Engineer: What is the target here, and which part of it does the binder sit on?

Analyst: It is a polymerase nucleotidyl transferase domain-containing protein from Brevundimonas, and the sequence we have may be one domain of it. The site combines a mostly greasy helical stretch (Leu59, Phe60, Leu62, Gly63, Ala64, Val66, Val67), strand residues including Asp78, Leu79 and Ile80, and an edge around Ala84, Met85, Lys86 and Arg89. Asp46 and Asp78 add negative charge, while Lys86 and Arg89 add positive charge.

Engineer: These are the sequences I have.
Target: MDRPQTLLDQALAAVREERPTARALGVELIGIVGSVARGEARADSDVDIVYDVVGRPTLFDLGAIVVELEDRLGRPVDLIGREAMKPDRWAYMGRDLVVA
Starting binder: SNLSPEELAEKEMRLGVRQLEKYVELAVLPDEIRDRALAMIEQGREALEAAGEEDPEEFNALLERLDAMMEEVKEAGAEAQAQQ

Analyst: That binder is an 84-residue, three-helix minibinder. Its first helix does most of the contacting, and the loop after it reaches Ala84 and Lys86. Every structure and every binding outcome we discuss comes from computer prediction, not from an experiment. The starting design is our first reference.

Engineer: Begin with Y23F, on helix 1. Is this mutant predicted to improve on the reference?

Analyst: No, it is predicted to be a large step backward, so the reference stays. Tyr23 packs against the target's Ala84. With Phe23 the model finds no placement it can trust, so there are no new contacts to interpret. The mutation keeps the ring and removes only the hydroxyl, which suggests that the polar group matters, although the contacts show no hydrogen bond that would explain why.

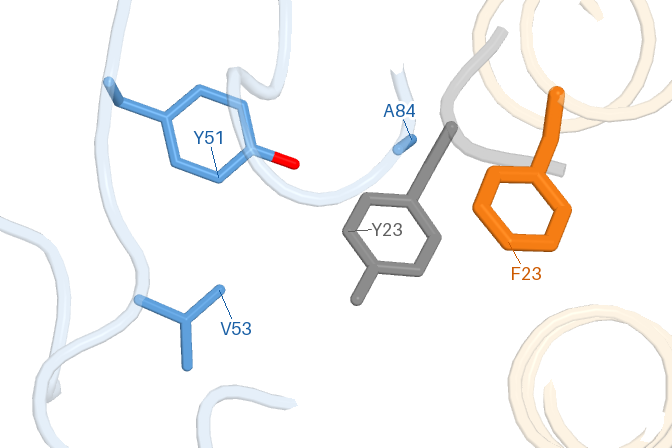
Close-up of Y23F, with the old side chain in gray, the new one in orange and target residues Tyr51, Val53 and Ala84 in blue. In every panel, a dashed line is a polar contact in that particular model; the text goes by what most predictions agree on, which may be fewer bonds.

Engineer: Next is E12K, also on helix 1. How does predicted binding shift?

Analyst: It shifts upward, and this mutant becomes the reference. Glu12 packs on the target's Gly63 and Ala64. Lys12 keeps both and adds Phe60, while the binder's Gln43 and Ala47 lose their own contacts with Phe60. A likely reason is that lysine's longer carbon chain suits this greasy patch better than a short acid does.

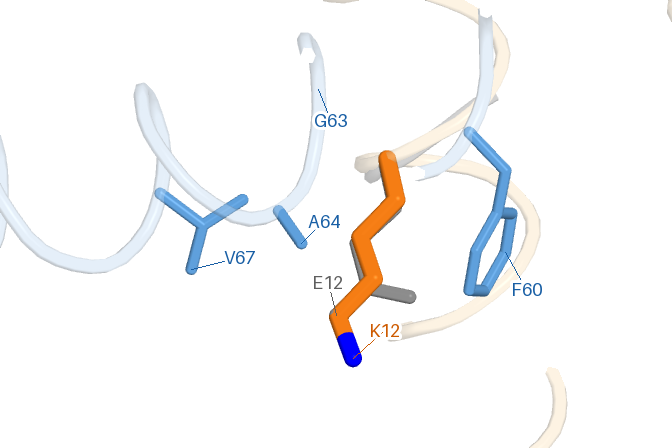
Close-up of E12K, with target residues Phe60, Gly63, Ala64 and Val67 drawn.

Engineer: Then Q81I, on helix 3. In what direction is it predicted to move binding?

Analyst: In no direction; it stays put, and the reference is unchanged. Neither Gln81 nor Ile81 holds a lasting contact with the target in these models, so a neutral result is unsurprising.

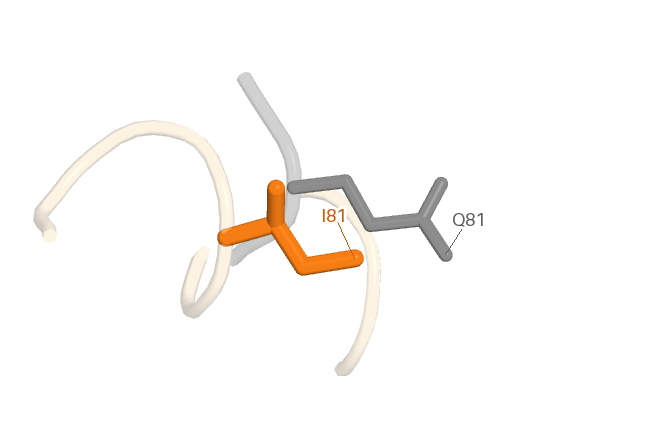
Close-up of Q81I, where no target residue is close enough to be drawn.

Engineer: Back to helix 1 for Q19R. Is an improvement predicted?

Analyst: No, a large step backward is predicted, and the reference stays. Gln19 packs on the target's Leu62, Val66 and Leu79, and its side chain hydrogen-bonds to the backbone of Leu79. The Arg19 mutant has no pose the model trusts. Arginine is longer and charged, which probably suits this mostly greasy pocket poorly.

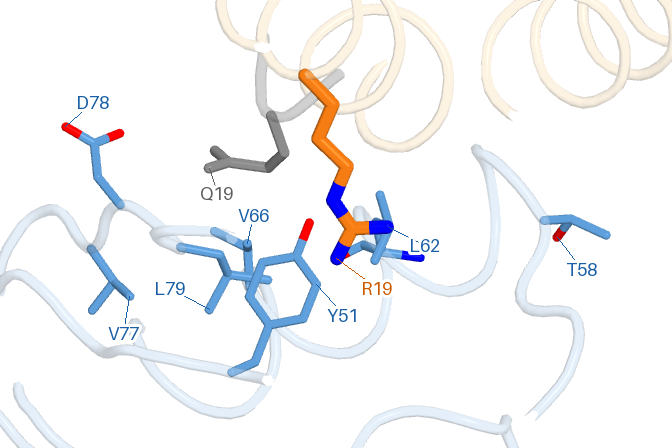
Close-up of Q19R, laid onto the earlier design's pose, with target residues Tyr51, Thr58, Leu62, Val66, Val77, Asp78 and Leu79 drawn.

Engineer: How does predicted binding shift with K11Y, earlier on the same helix?

Analyst: It shifts sharply downward, so the reference holds. Lys11 packs on the target's Val67, and the Tyr11 mutant gets no dependable pose. Swapping a flexible, charged chain for a rigid ring may fit badly here, but the loss of one modest contact doesn't account for so large a drop.

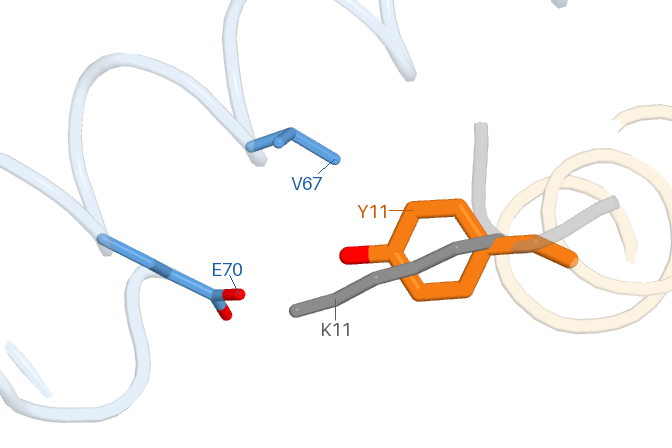
Close-up of K11Y, with target residues Val67 and Glu70 drawn.

Engineer: And Q19W? In what direction is binding predicted to go?

Analyst: Downward, by a large margin, and the reference stays. The same Gln19 contacts with Leu62, Val66 and Leu79 are at stake, and again no reliable pose emerges. Trp19 is uncharged, so charge can't be the whole story at this position. Both replacements are bulkier than glutamine, which makes limited space the simpler inference.

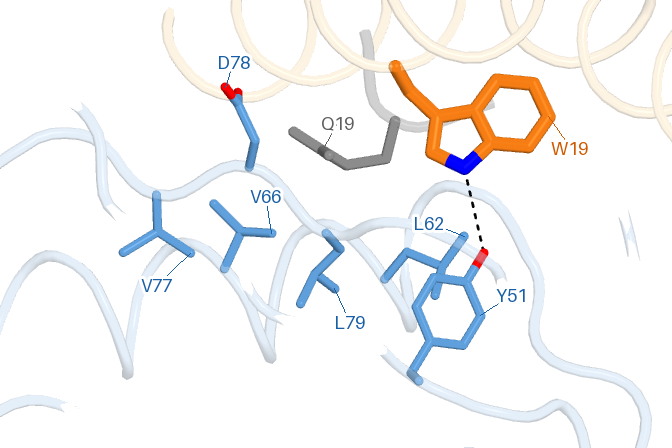
Close-up of Q19W, with target residues Tyr51, Leu62, Val66, Val77, Asp78 and Leu79 drawn.

Engineer: Now G16L, in the middle of helix 1. Is it predicted to beat the reference?

Analyst: No, it is predicted to be far worse, and the reference stays. Gly16 only grazes the target's Leu59 and Gly63. With Leu16 the model can't settle on a pose. The surroundings are greasy enough for leucine, so the likely problem is size: the helix seems to lie too close to the target here for a side chain of that bulk.

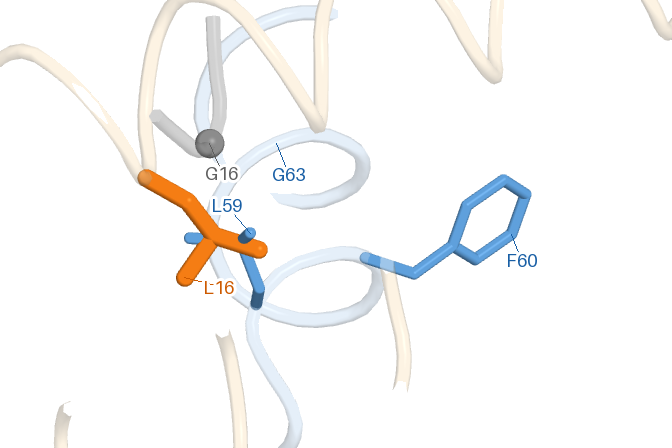
Close-up of G16L, laid onto the earlier design's pose, with target residues Leu59, Phe60 and Gly63 drawn.

Engineer: How does predicted binding shift with K22R, near the far end of helix 1?

Analyst: It doesn't shift, and the reference is kept. Lys22 packs on the target's Asp78, and Arg22 forms a salt bridge with that same residue. The binder's Arg18 also gains a side-chain hydrogen bond to the backbone of Val77. Both versions put a positive charge beside an acid, which probably explains why they come out level.

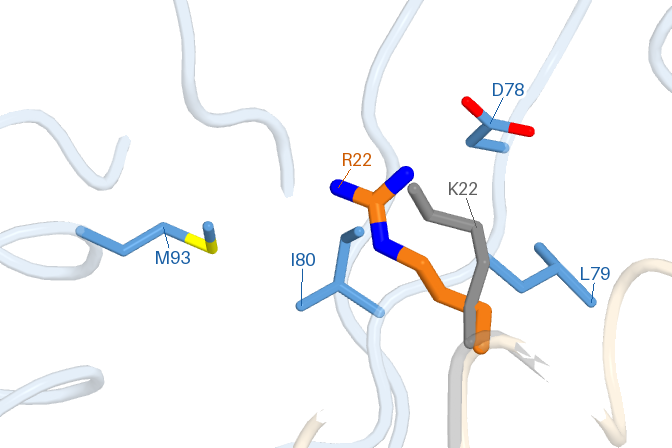
Close-up of K22R, with target residues Asp78, Leu79, Ile80 and Met93 drawn.

Engineer: Position 23 again, with Y23I. In what direction is binding predicted to move?

Analyst: Strongly downward, so the reference stays. Tyr23's packing on the target's Ala84 can't be compared with anything, because the Ile23 mutant has no trustworthy pose. Isoleucine is greasy but has neither ring nor hydroxyl, and grease alone seems not to be enough here.

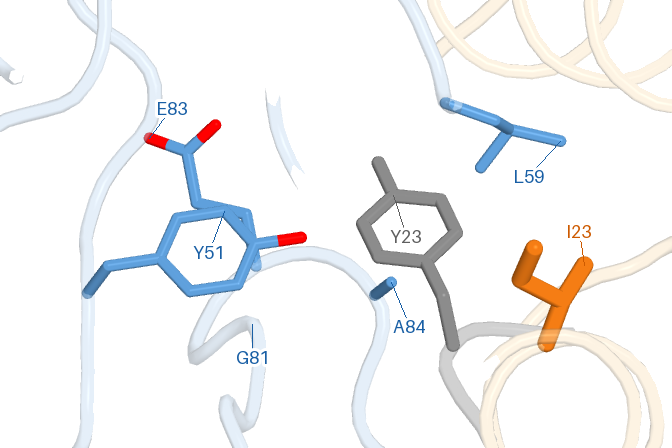
Close-up of Y23I, with target residues Tyr51, Leu59, Gly81, Glu83 and Ala84 drawn.

Engineer: Is L8M, near the start of helix 1, predicted to be an improvement?

Analyst: No, it is predicted to be roughly equal, and the reference stays. Leu8 just brushes the target's Val67, while Met8 packs on it properly. Both side chains are greasy and similar in size, so the exchange is mild, and the firmer contact brings no predicted gain.

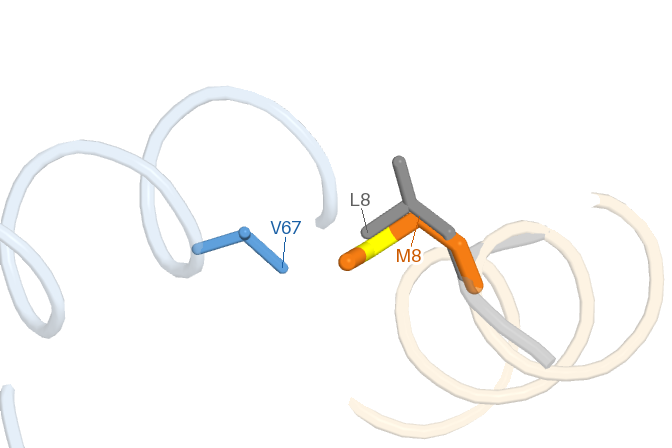
Close-up of L8M, with target residue Val67 drawn.

Engineer: How does predicted binding shift with Y23L?

Analyst: It shifts far downward, and the reference is unchanged. Here too, the contact with the target's Ala84 gives way to a mutant the model can't place with any assurance. Leucine, like isoleucine, offers grease without the ring or the hydroxyl, so the same inference applies.

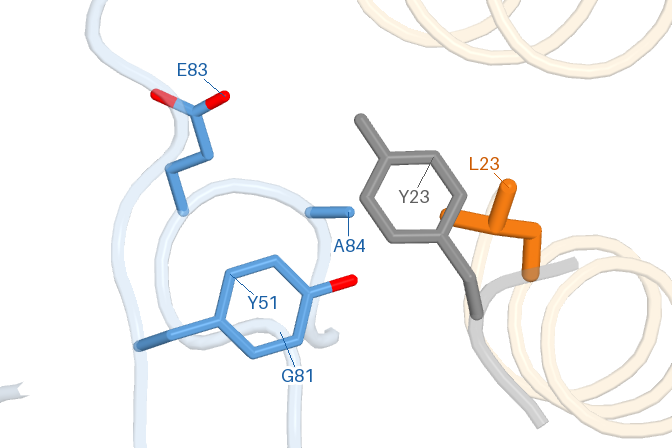
Close-up of Y23L, laid onto the earlier design's pose, with target residues Tyr51, Gly81, Glu83 and Ala84 drawn.

Engineer: Moving into the loop after helix 1, in what direction is A27L predicted to take binding?

Analyst: Downward, plainly though not drastically, and the reference stays. Ala27 packs on the target's Ala84, but Leu27 only skims it. Around it, the binder's Tyr23 picks up Glu83, and Leu26 and Val28 pick up Ala84, while Ile33 loses Ala84. The larger side chain probably crowds this spot, and the added neighboring contacts don't make up for it.

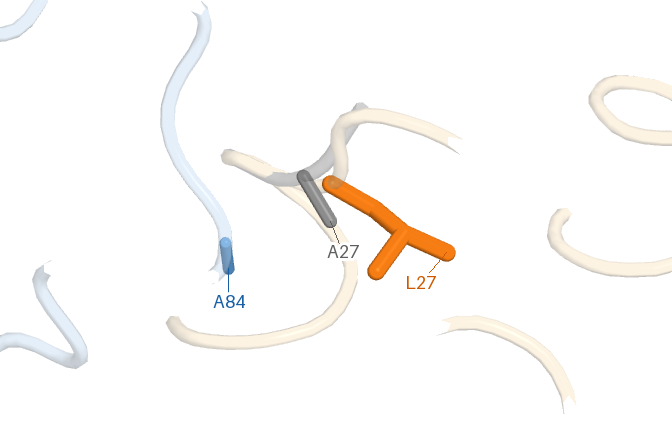
Close-up of A27L, with target residue Ala84 drawn.

Engineer: Is Y23A predicted to improve on the reference?

Analyst: No, it is predicted to be a large step backward, and the reference stays. Ala23 removes nearly the whole side chain that packs on the target's Ala84, and no dependable pose results. Phenylalanine, isoleucine, leucine and alanine have now all failed at this position in the predictions, and what they share is the absence of tyrosine's hydroxyl.

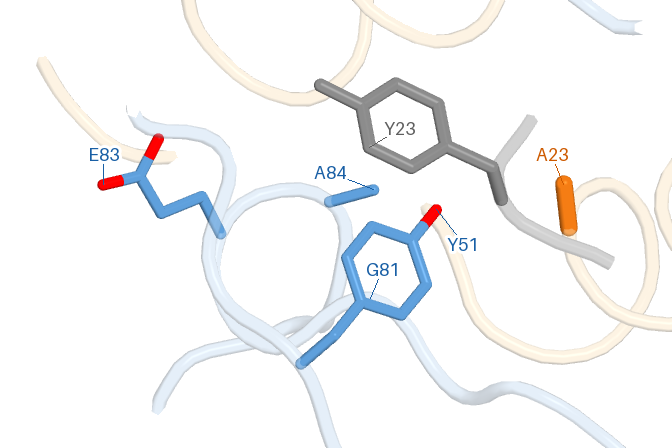
Close-up of Y23A, with target residues Tyr51, Gly81, Glu83 and Ala84 drawn.

Engineer: How does predicted binding shift with A27S?

Analyst: It shifts upward by a large margin, and this mutant is the new reference. Ser27 still packs on the target's Ala84, as Ala27 does, while the binder's Tyr23 no longer registers its own contact there. Serine is small and polar, which may suit a tight loop, but the contacts don't explain a gain of this size.

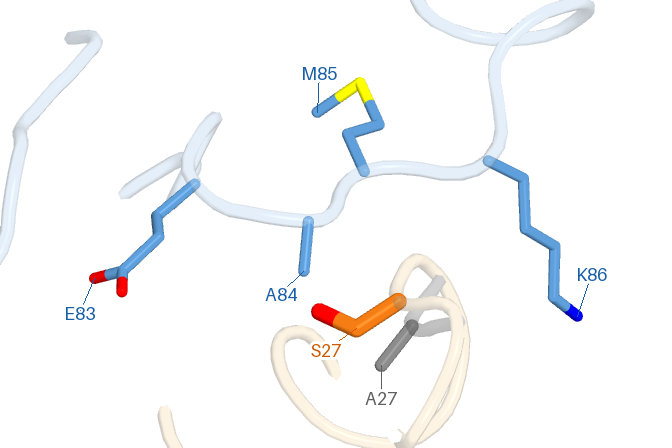
Close-up of A27S, with target residues Glu83, Ala84, Met85 and Lys86 drawn.

Engineer: In what direction is G16W predicted to move binding?

Analyst: Sharply downward, so the reference stays. Gly16 has only its light touch on the target's Leu59 and Gly63, and Trp16 leaves the model without a credible pose. As with leucine, the likely reason is a lack of room for a large side chain.

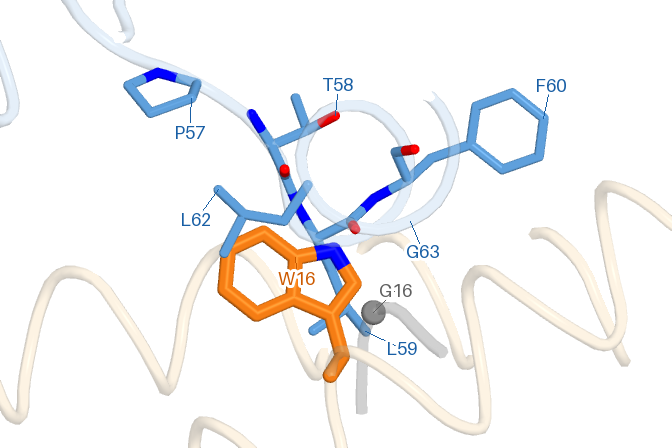
Close-up of G16W, laid onto the earlier design's pose, with target residues Pro57, Thr58, Leu59, Phe60, Leu62 and Gly63 drawn.

Engineer: Is K22L predicted to be an improvement?

Analyst: No, it is predicted to be far worse, and the reference is kept. In this reference Lys22 packs on the target's Asp78 and Ile80 and forms a salt bridge with Asp78. Leu22 can't make that salt bridge, and no reliable pose is found. Since arginine comes out level with lysine here, positive charge looks like the feature that counts.

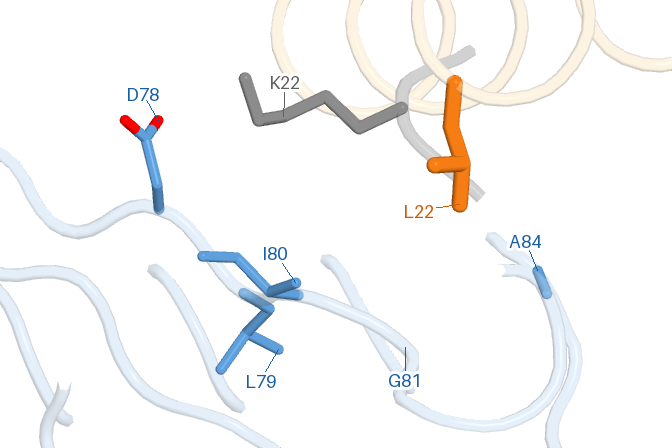
Close-up of K22L, with target residues Asp78, Leu79, Ile80, Gly81 and Ala84 drawn.

Engineer: And V28E, in the loop: how does predicted binding shift?

Analyst: It shifts upward, and this mutant becomes the reference. Val28 packs on the target's Lys86 and shares a backbone-to-backbone hydrogen bond with Ala84. Glu28 still packs on Lys86 and adds a salt bridge with it, but that backbone bond is gone. Elsewhere in the binder, Tyr23 packs on Ala84 again, Gln81 reaches Lys86, and Leu26 trades its backbone bond with Lys86 for one from its own backbone to Arg89. Pairing an acid with a lysine is the likeliest source of the gain.

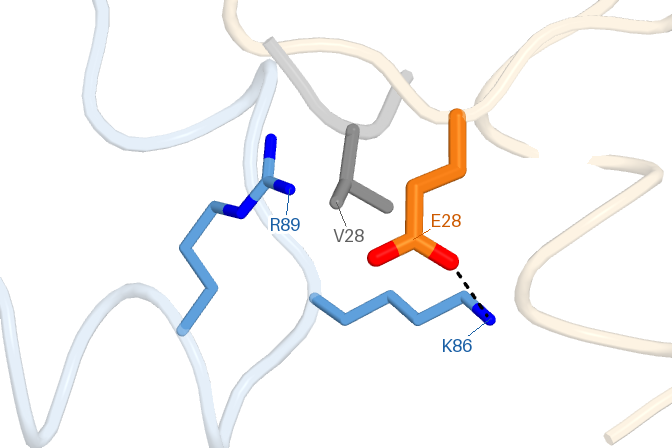
Close-up of V28E, with the old binder laid onto the new pose and target residues Lys86 and Arg89 drawn.

Engineer: Which design stands as the best overall?

Analyst: This one, carrying E12K + A27S + V28E. It is predicted to bind far better than the starting design, and its modelled interface is a confident one.
Final binder: SNLSPEELAEKKMRLGVRQLEKYVELSELPDEIRDRALAMIEQGREALEAAGEEDPEEFNALLERLDAMMEEVKEAGAEAQAQQ

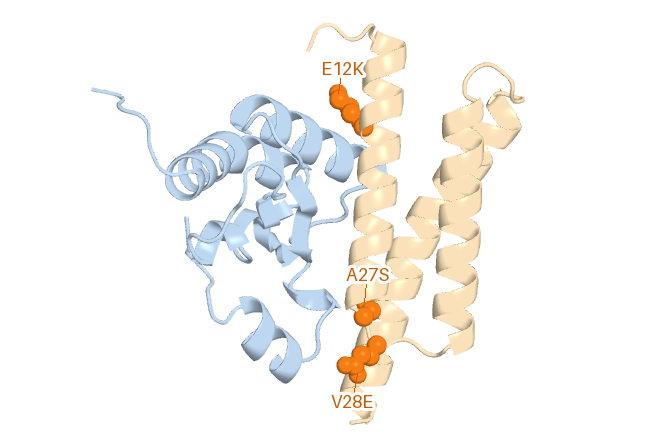
The whole final complex, with the target in pale blue, the binder in pale orange and the side chains that differ from the start as orange spheres.

Engineer: So what does this target want from a binder?

Analyst: The predictions favor a first helix that carries most of the interface. Where it crosses the target's Leu59, Phe60, Gly63 and Ala64, they favor glycine at 16, with large side chains avoided, and lysine over glutamate at 12. Gln19 should stay: it fits among Leu62, Val66 and Leu79 and bonds to the Leu79 backbone, whereas the bulkier arginine and tryptophan both fail.

Engineer: And the charged and polar positions?

Analyst: Position 22 wants a positive charge facing Asp78; lysine and arginine serve equally, and leucine doesn't. Arg18 bridges Asp46 and Asp78 in the final model, so keeping it seems sensible, though no substitution tests it. Tyr23 is best left alone, since all four replacements are predicted to fail, even if the role of its hydroxyl remains an inference. Lys11 is less clear, because only tyrosine has been tried there.

Engineer: What about the loop?

Analyst: Keep position 27 small: serine is favored over alanine, and leucine does worse than alanine. At 28, an acid facing Lys86 is favored over valine. Positions 8 and 81 look tolerant of the single changes tried, but Q81I precedes V28E, and Gln81 touches Lys86 only in the later model, so that tolerance may not carry over. All of this is what the predictions favor; whether any of these designs really binds is still unknown.